# Designing a minibinder for a Streptomyces primase/polymerase protein

The target is a DNA primase/polymerase bifunctional N-terminal domain-containing protein from Streptomyces.

Target sequence: MTVSWAPRWMCSYSPEVRTVPAGRWWNAVRVPVALGAPALTALGDATGAVIKDGFGGIMYWLVPPGDGADWRMAGVQVLGAGCHVAVPPLRRTSGPGLYWRVPLSHDRYWTDTARLGAALTSAAQFPAPL

Starting binder: MKYRLVFADGFATITFPKASPKTKAKLTAITAKGIKLKYAIDLDEKVRKITIALPFNVKSVSLRVTDADGKTRKATVGNGKEATLEEE

The predicted pose of the binder on its target:
């Protein structure tokens, strides 16, 4: 069973960073790296795709559309309808700047929203010393 | 009839007249440390407003639009400001 590694609504054939509308096909969970890095470690192999902005100090998780909209976690923004999110080219998997910290895969680009919420909550209560 | 750029609260908002598929738009976000983050913006003729989420350390944004005739318009705004794009 072979499918495209990237959904068409996320595809960038340009070498440039492009804007992608959130809300219709996905929501973006935006967090500061100080929260996102420990959350990524907690998720381990359970994580889906993750965009990191090394210059901006933020990370984005991909979740299903509509998900996370009712979250009330400090430092966590859920970007949905009405927003566009900067997305790096599919082949950009290292910094500096904006890149796929965890690339899209043909079987998984979502992170389970409940698991992501738990990982972020845990990271906020137990911040790792840097 | 005119392109406008607003930057406030971590969002760049672009309002544009009827665009064609040949119109090209690029946004440059400038961080507090002077780093330039460049985004290509896809326009289509049915969209009149786009809001783009930017990192909170962005202090100003610049938008350049080249229309189908090759004419280029630009504006640069700091946080809390807005401007109409002017022909270069």
């Amino acid at each position: 069973m072979t499918v495209s590694w990237a959904p068409r609504w996320m595809c960038s054939y340009s070498p440039e960073v492009r804007t992608v509308p959130a809300g219709r096909w996905w929501n973006a969970v935006r967090v500061p790296v100080a929260l996102g890095a420990p959350a990524l470690t907690a998720l381990g192999d359970a994580t889906g795709a993750v965009i990191k902005d090394g210059f901006g100090g933020i990370m984005y998780w991909l979740v299903p559309p509509g998900d996370g909209a009712d979250w009330r976690m400090a430092g966590v923004q859920v970007l949905g309808a009405g927003c566009h999110v900067a997305v790096p080219p599919l082949r950009r998997t290292s910094g500096p700047g904006l890149y796929w910290r965890v690339p899209l895969s043909h079987d998984r680009y979502w992170t389970d929203t409940a698991r992501l919420g738990a990982a972020l909550t845990s990271a906020a209560q137990f911040p790792a010393p840097l | 009839m005119k392109y406008r750029l607003v930057f406030a609260d971590g969002f760049a908002t672009i309002t544009f007249p009827k665009a064609s598929p040949k119109t090209k738009a690029k946004l440059t976000a400038i961080t507090a440390k002077g780093i330039k983050l460049k985004y290509a913006i896809d326009l289509d003729e049915k969209v009149r407003k786009i809001t783009i989420a930017l990192p909170f350390n962005v202090k100003s944004v610049s938008l350049r639009v080249t229309d189908a005739d090759g004419k280029t318009r630009k504006a640069t705004v700091g946080n809390g400001k807005e401007a109409t794009l002017e022909e270069e």

None of these binders has been made or tested, so every structure and binding effect is a prediction.

## 1. I35R+A53G

We begin with I35R+A53G, and predicted binding is greatly reduced. In the starting binder, I35 rests against the target's F55, and A53 pairs its backbone with the target's H84. The variant cannot be placed with confidence. A charge replacing a hydrophobic contact could be responsible, as could a glycine loosening the strand.

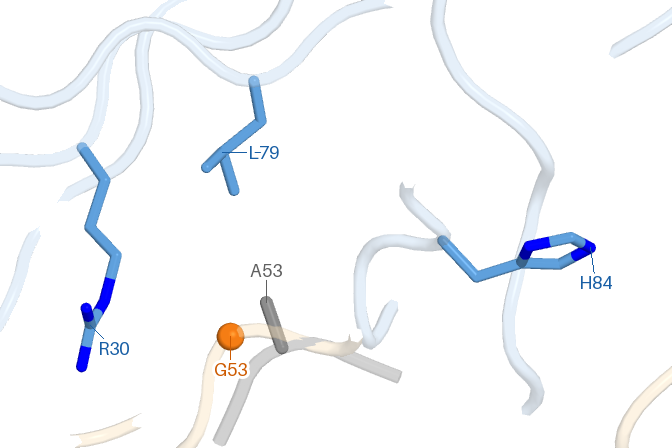
A53G near the target's R30, L79 and H84, with the old side chain in gray, the new one in orange and target residues in blue. Each close-up shows one of several predicted models, with close polar atoms joined by dashes; the text goes by what most predictions agree on, which may be fewer bonds.

## 2. F11A

F11A is predicted to weaken binding. The phenylalanine, in the binder's second strand, lies against the target's C83. With only a methyl group left, the binder's placement becomes uncertain, suggesting that the ring supports the interface, the fold or both.

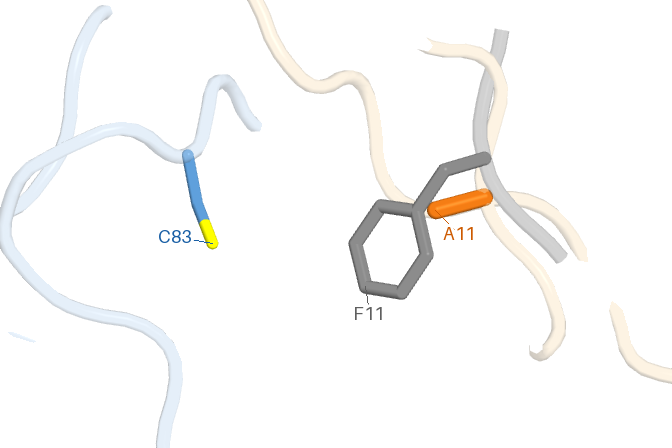
F11A beside the target's C83.

## 3. T51N

With T51N, predicted binding is improved. This position in the binder's fifth strand keeps its backbone pairing with the target's H84, and asparagine adds a hydrogen bond to the backbone of the target's G82. Its amide reaches farther than threonine's hydroxyl, which probably explains the gain. This becomes the best design so far.

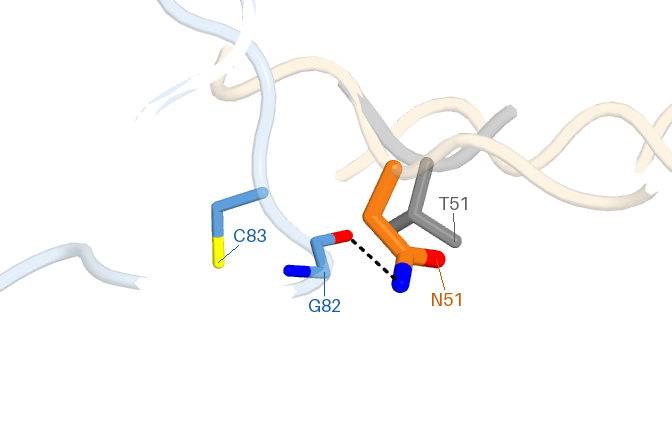
T51N with the target's G82 and C83.

## 4. I41F

The predicted effect of I41F is negative. Both side chains pack against the target's T19 from the binder's fourth strand. The ring finds no new partner, and its bulk may be awkward beside a small polar residue. Isoleucine stays.

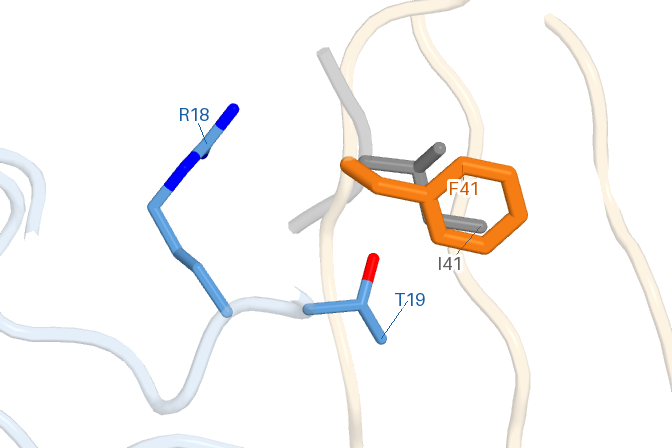
I41F near the target's R18 and T19.

## 5. K26R+I41N

Together, K26R+I41N are predicted to strengthen binding. Arginine, in the binder's third strand, preserves the salt bridge that lysine makes with the target's E16. Asparagine turns a packing contact with the target's T19 into a hydrogen bond, a natural match for threonine's hydroxyl. We cannot divide the credit, and both swaps go forward.

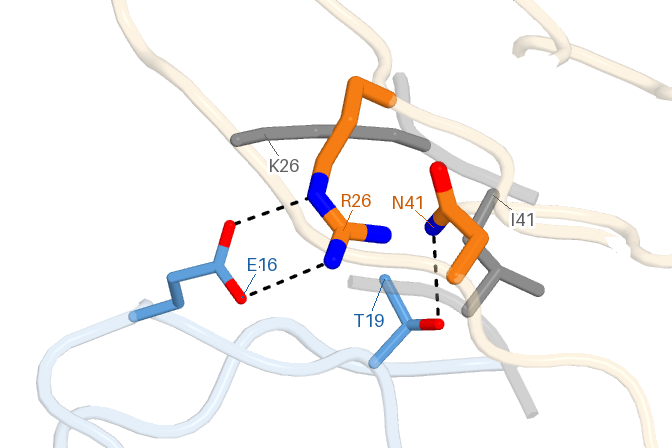
K26R+I41N with the target's E16 and T19.

## 6. R26K+L54Y

For R26K+L54Y, predicted binding is sharply reduced. Lysine fails to hold the target's E16 here, and binder loop position 54 loses its backbone hydrogen bond to the target's R30. The whole binder shifts: I35 and L37 leave the target's F55, while F11 moves from the target's C83 to Q77.

Since lysine makes that salt bridge in the starting design, tyrosine is the likelier disruption, though neither swap is tried alone.

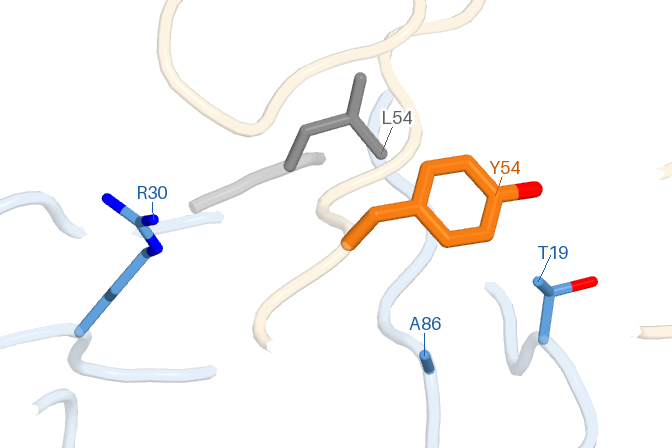
L54Y among the target's T19, R30 and A86.

## 7. I35W+L54Q

I35W+L54Q has a strongly negative predicted effect. Yet tryptophan still lies against the target's F55, and glutamine keeps the backbone hydrogen bond to the target's R30. The contacts leave the loss unexplained. Perhaps the large ring fits poorly, or the binder loop needs leucine's hydrophobic shape.

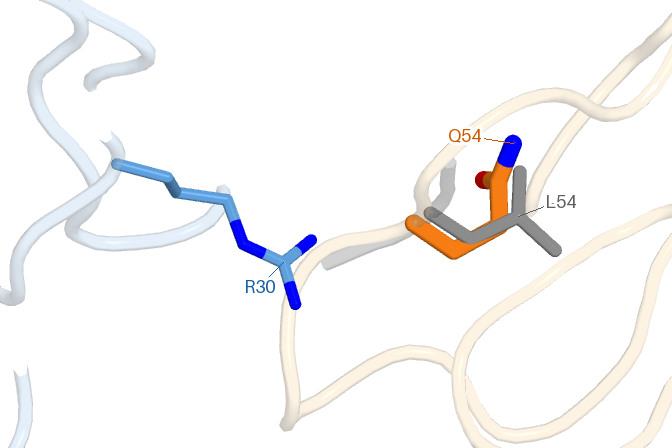
L54Q beside the target's R30.

## 8. A40G+L54Y

A40G+L54Y is predicted to weaken binding greatly. The binder's A40 normally touches the target's E16 and pairs its backbone with V17 and T19, while the binder's L54 holds the target's R30. No reliable binding arrangement emerges for the variant. Glycine may make the fourth strand too flexible, but tyrosine also appears in variant 6 and could account for the loss.

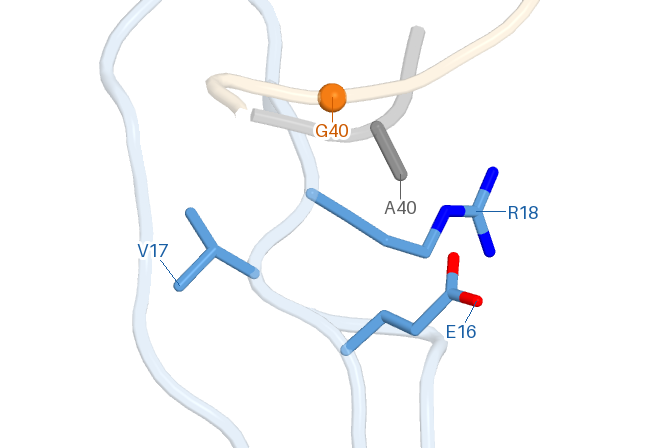
A40G alongside the target's E16, V17 and R18.

## 9. I52V+L54A

When we shrink two side chains with I52V+L54A, predicted binding is much reduced. Binder position 52 trades the target's T19 for H84. Alanine gives up the backbone bond to the target's R30 and only grazes D53 and A86.

The binder settles differently, gaining a hydrogen bond from N41 to the target's H84 but losing its contacts with E16, C83 and the F55 contact made by I35. The original hydrophobic bulk may help hold it in register.

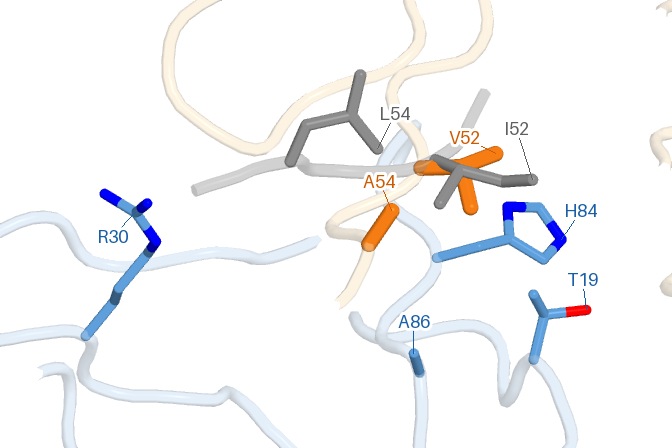
I52V+L54A with the target's T19, R30, H84 and A86.

## 10. I35V+L37I

The conservative pair I35V+L37I has a negative predicted effect. Both positions, in the binder's fourth strand, pack against the target's F55 before and after. With the partner unchanged, we can only infer that shorter reach or different branching fits the ring less well.

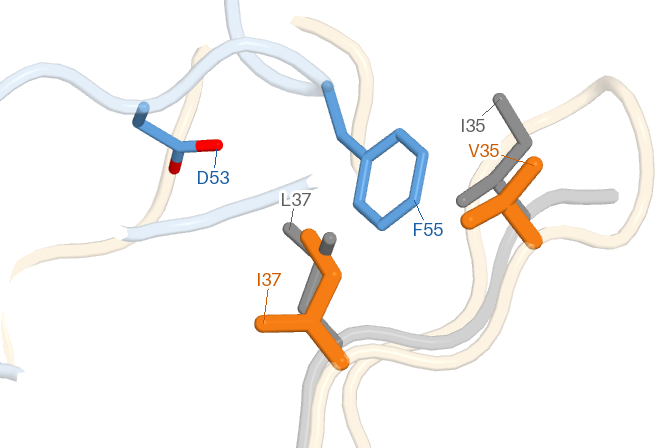
I35V+L37I near the target's D53 and F55.

## 11. A40L

On its own, A40L is predicted to weaken binding substantially. Leucine still touches the target's E16, but the backbone hydrogen bonds to V17 and T19 disappear. Strand pairing requires two backbones to come close, and a larger side chain plausibly holds them apart.

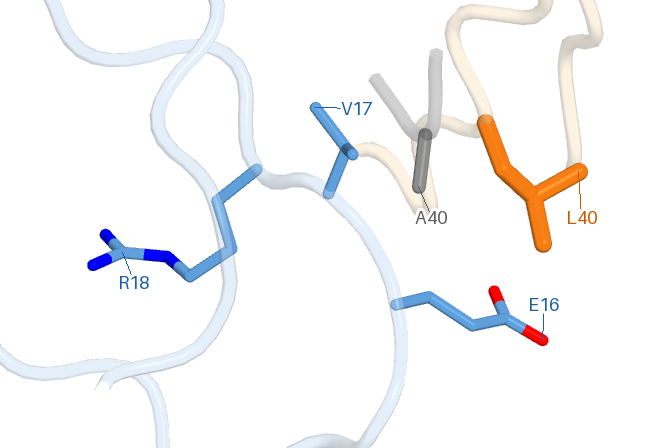
A40L alongside the target's E16, V17 and R18.

## 12. L37K

With L37K, predicted binding is greatly reduced. Lysine retains leucine's contact with the target's F55 and adds a salt bridge to D53, so the contacts alone would suggest a gain. One possible explanation is that pulling a charged group out of water here costs more than the salt bridge repays.

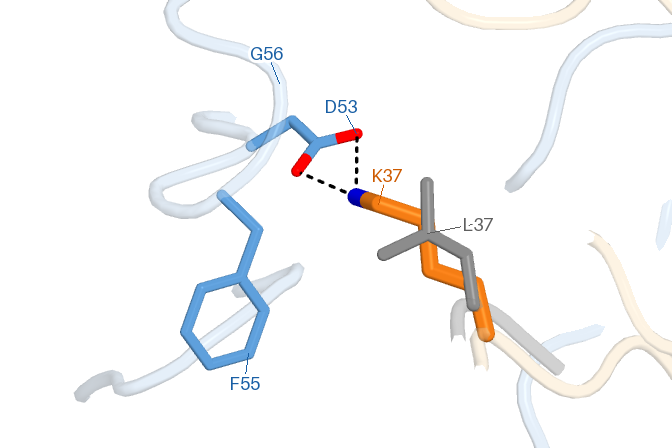
L37K with the target's D53, F55 and G56.

## 13. K18V

The predicted effect of K18V is positive. This binder loop position has no lasting contact with the target as either lysine or valine. Any benefit is presumably indirect, perhaps through loop shape or overall charge. Valine joins the best design so far.

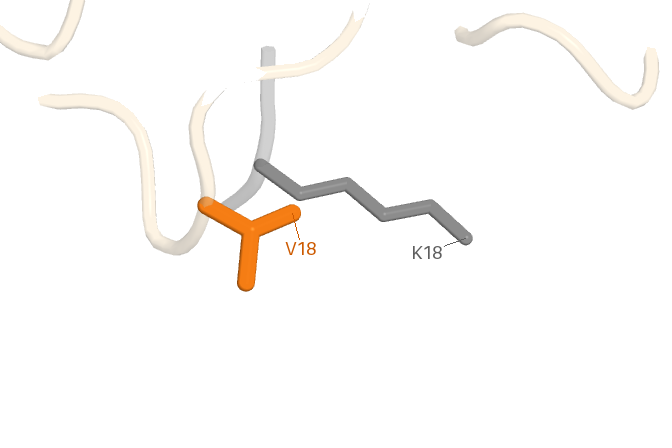
K18V, with no target residue close enough to show.

## 14. R26K+F56K

Predicted binding is severely reduced by R26K+F56K. Position 26 again loses the target's E16. In the binder loop, F56 packs against the target's R30 and I58, whereas lysine touches G56 and I58. The neighbouring P55 and N57 lose their holds on the target, although F11 picks up the target's Q77 and L79.

An aromatic ring probably suits the target's arginine better than another positive charge does, but either swap could contribute.

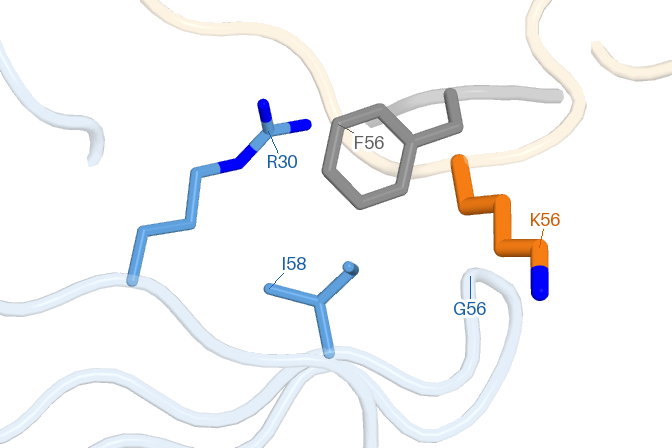
F56K near the target's R30, G56 and I58.

## 15. Y39H

Y39H leaves predicted binding essentially unchanged. Tyrosine, in the binder's fourth strand, packs against the target's T19 and A86. Histidine instead hydrogen-bonds to T19 and touches H84.

The binder shifts, and its R26, F11 and I35 lose the target's E16, C83 and F55, respectively. New contacts, including those from the binder's D9 and F11 to the target's R30, may compensate. With no clear gain, tyrosine stays.

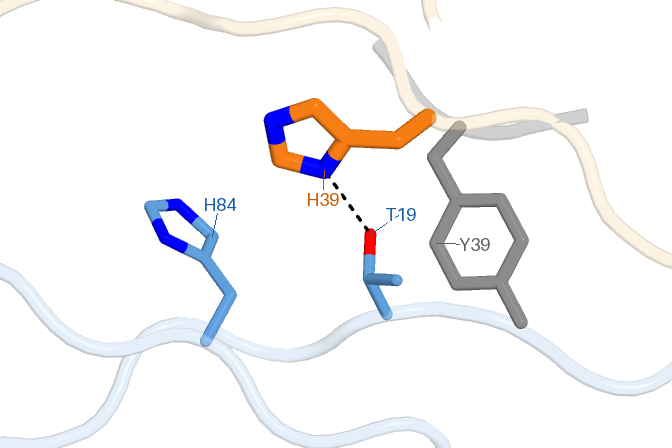
Y39H with the target's T19 and H84, the old binder overlaid on the new pose.

## 16. K38I+N41H

For K38I+N41H, the predicted effect is strongly negative. Binder position 38 only brushes the target's V17 with either side chain, and histidine hydrogen-bonds to the target's T19 just as asparagine does. These contacts offer no explanation. A ring at 41 may be too bulky, echoing I41F, but K38I could also matter.

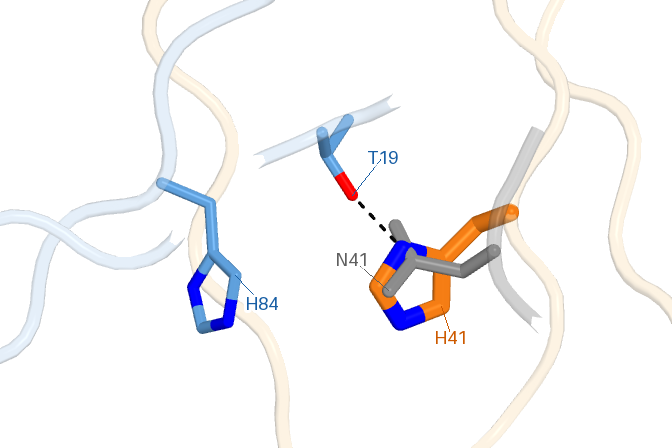
N41H near the target's T19 and H84.

## 17. A53S

A53S is predicted to weaken binding. Serine keeps the backbone pairing with the target's H84 and adds hydrogen bonds to R30 and Y60. Meanwhile, the binder's N51 loses its bond to the target's G82. The new hydroxyl seems to disturb a useful neighbouring interaction without making up for it.

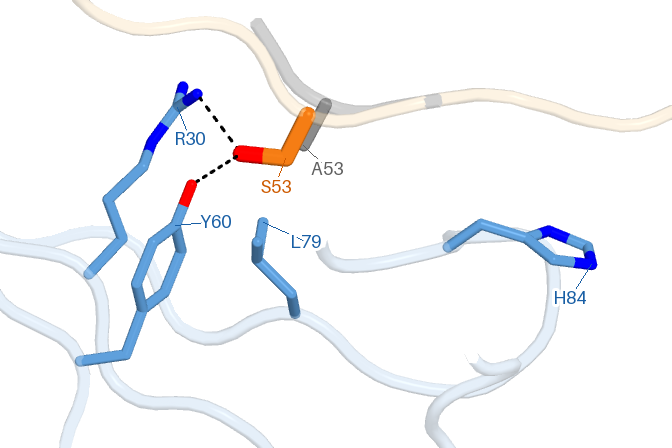
A53S among the target's R30, Y60, L79 and H84.

## 18. I52L+F56Y

With I52L+F56Y, predicted binding is reduced. Leucine extends its packing beyond the target's T19 to H84, V85 and A86. Tyrosine keeps the target's I58 but loses R30. That loss may outweigh the broader packing, though the two swaps cannot be separated.

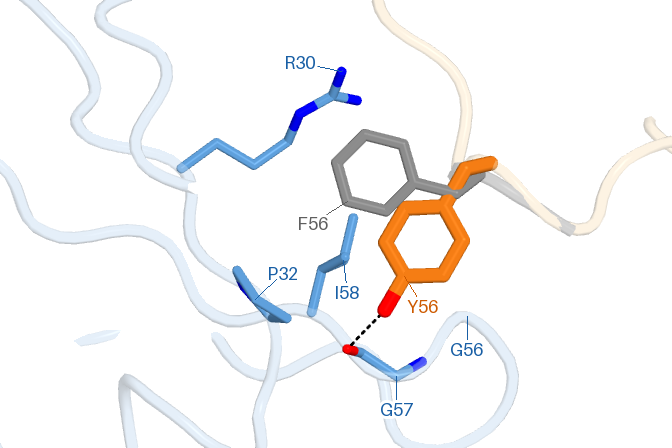
F56Y near the target's R30, G56 and I58.

## 19. L37Q+N41S

L37Q+N41S is predicted to strengthen binding. Glutamine exchanges packing against the target's F55 for a hydrogen bond to D53, and serine maintains the hydrogen bond to the target's T19 with a smaller side chain.

Glutamine reaches the same aspartate as lysine in variant 12, but without a charge, which may make it easier to accommodate. Either swap could supply the gain, and both are kept.

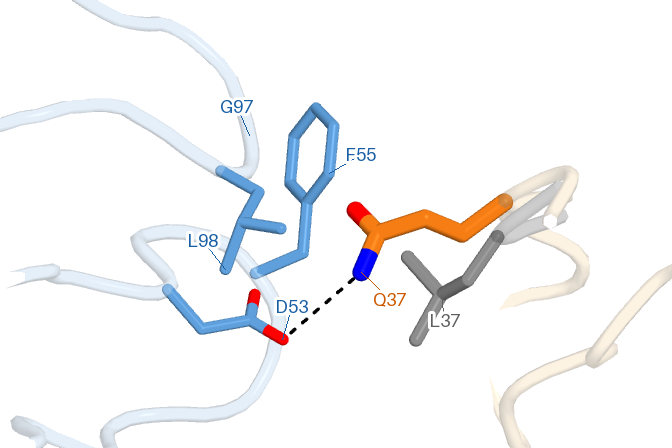
L37Q with the target's D53, F55, G97 and L98.

## The resulting design

Variant 19 is the best overall, carrying K18V+K26R+L37Q+I41S+T51N relative to the start. Its predicted binding is greatly improved, and its interface is modelled with confidence.

Final binder: MKYRLVFADGFATITFPVASPKTKARLTAITAKGIKQKYASDLDEKVRKINIALPFNVKSVSLRVTDADGKTRKATVGNGKEATLEEE

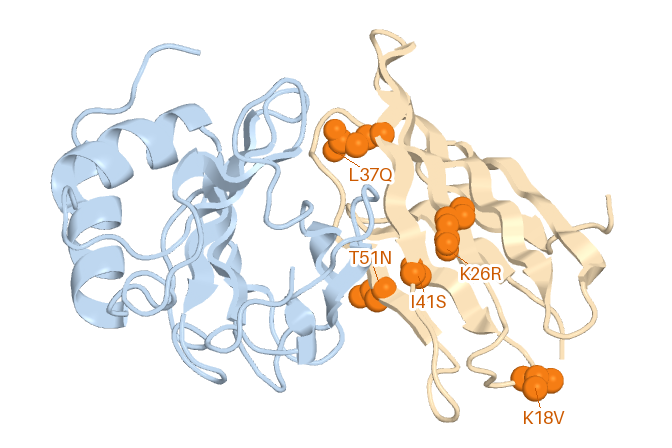
The final complex, with the target in pale blue, the binder in pale orange and the changed side chains as orange spheres.

## What this target wants

The predictions favor a binder that pairs backbones with the target, through binder A40 against target V17 and T19, and binder N51 and A53 against target H84. Alanine is the preferred side chain at both 40 and 53.

Around that pairing, they favor neutral hydrogen-bonding groups: asparagine at 51 for the target's G82, serine or asparagine at 41 for T19, and glutamine at 37 for D53. Salt bridges join the binder's R26 and D42 to the target's E16 and R18. Away from the interface, valine is preferred to lysine at binder position 18.

Hydrophobic packing completes the modelled interface, with binder F11 against target L79 and C83, I35 against F55, I52 against T19, and F56 against R30 and I58. The binder's L54, whose backbone holds the target's R30, is best retained, although every swap there comes paired with another.

The predictions argue against stripping the ring from binder position 11, or placing lysine at 37, leucine at 40, a ring at 41 or serine at 53. Here, an added contact is no guarantee of better predicted binding, and preserving the close fit of the strands appears to matter more.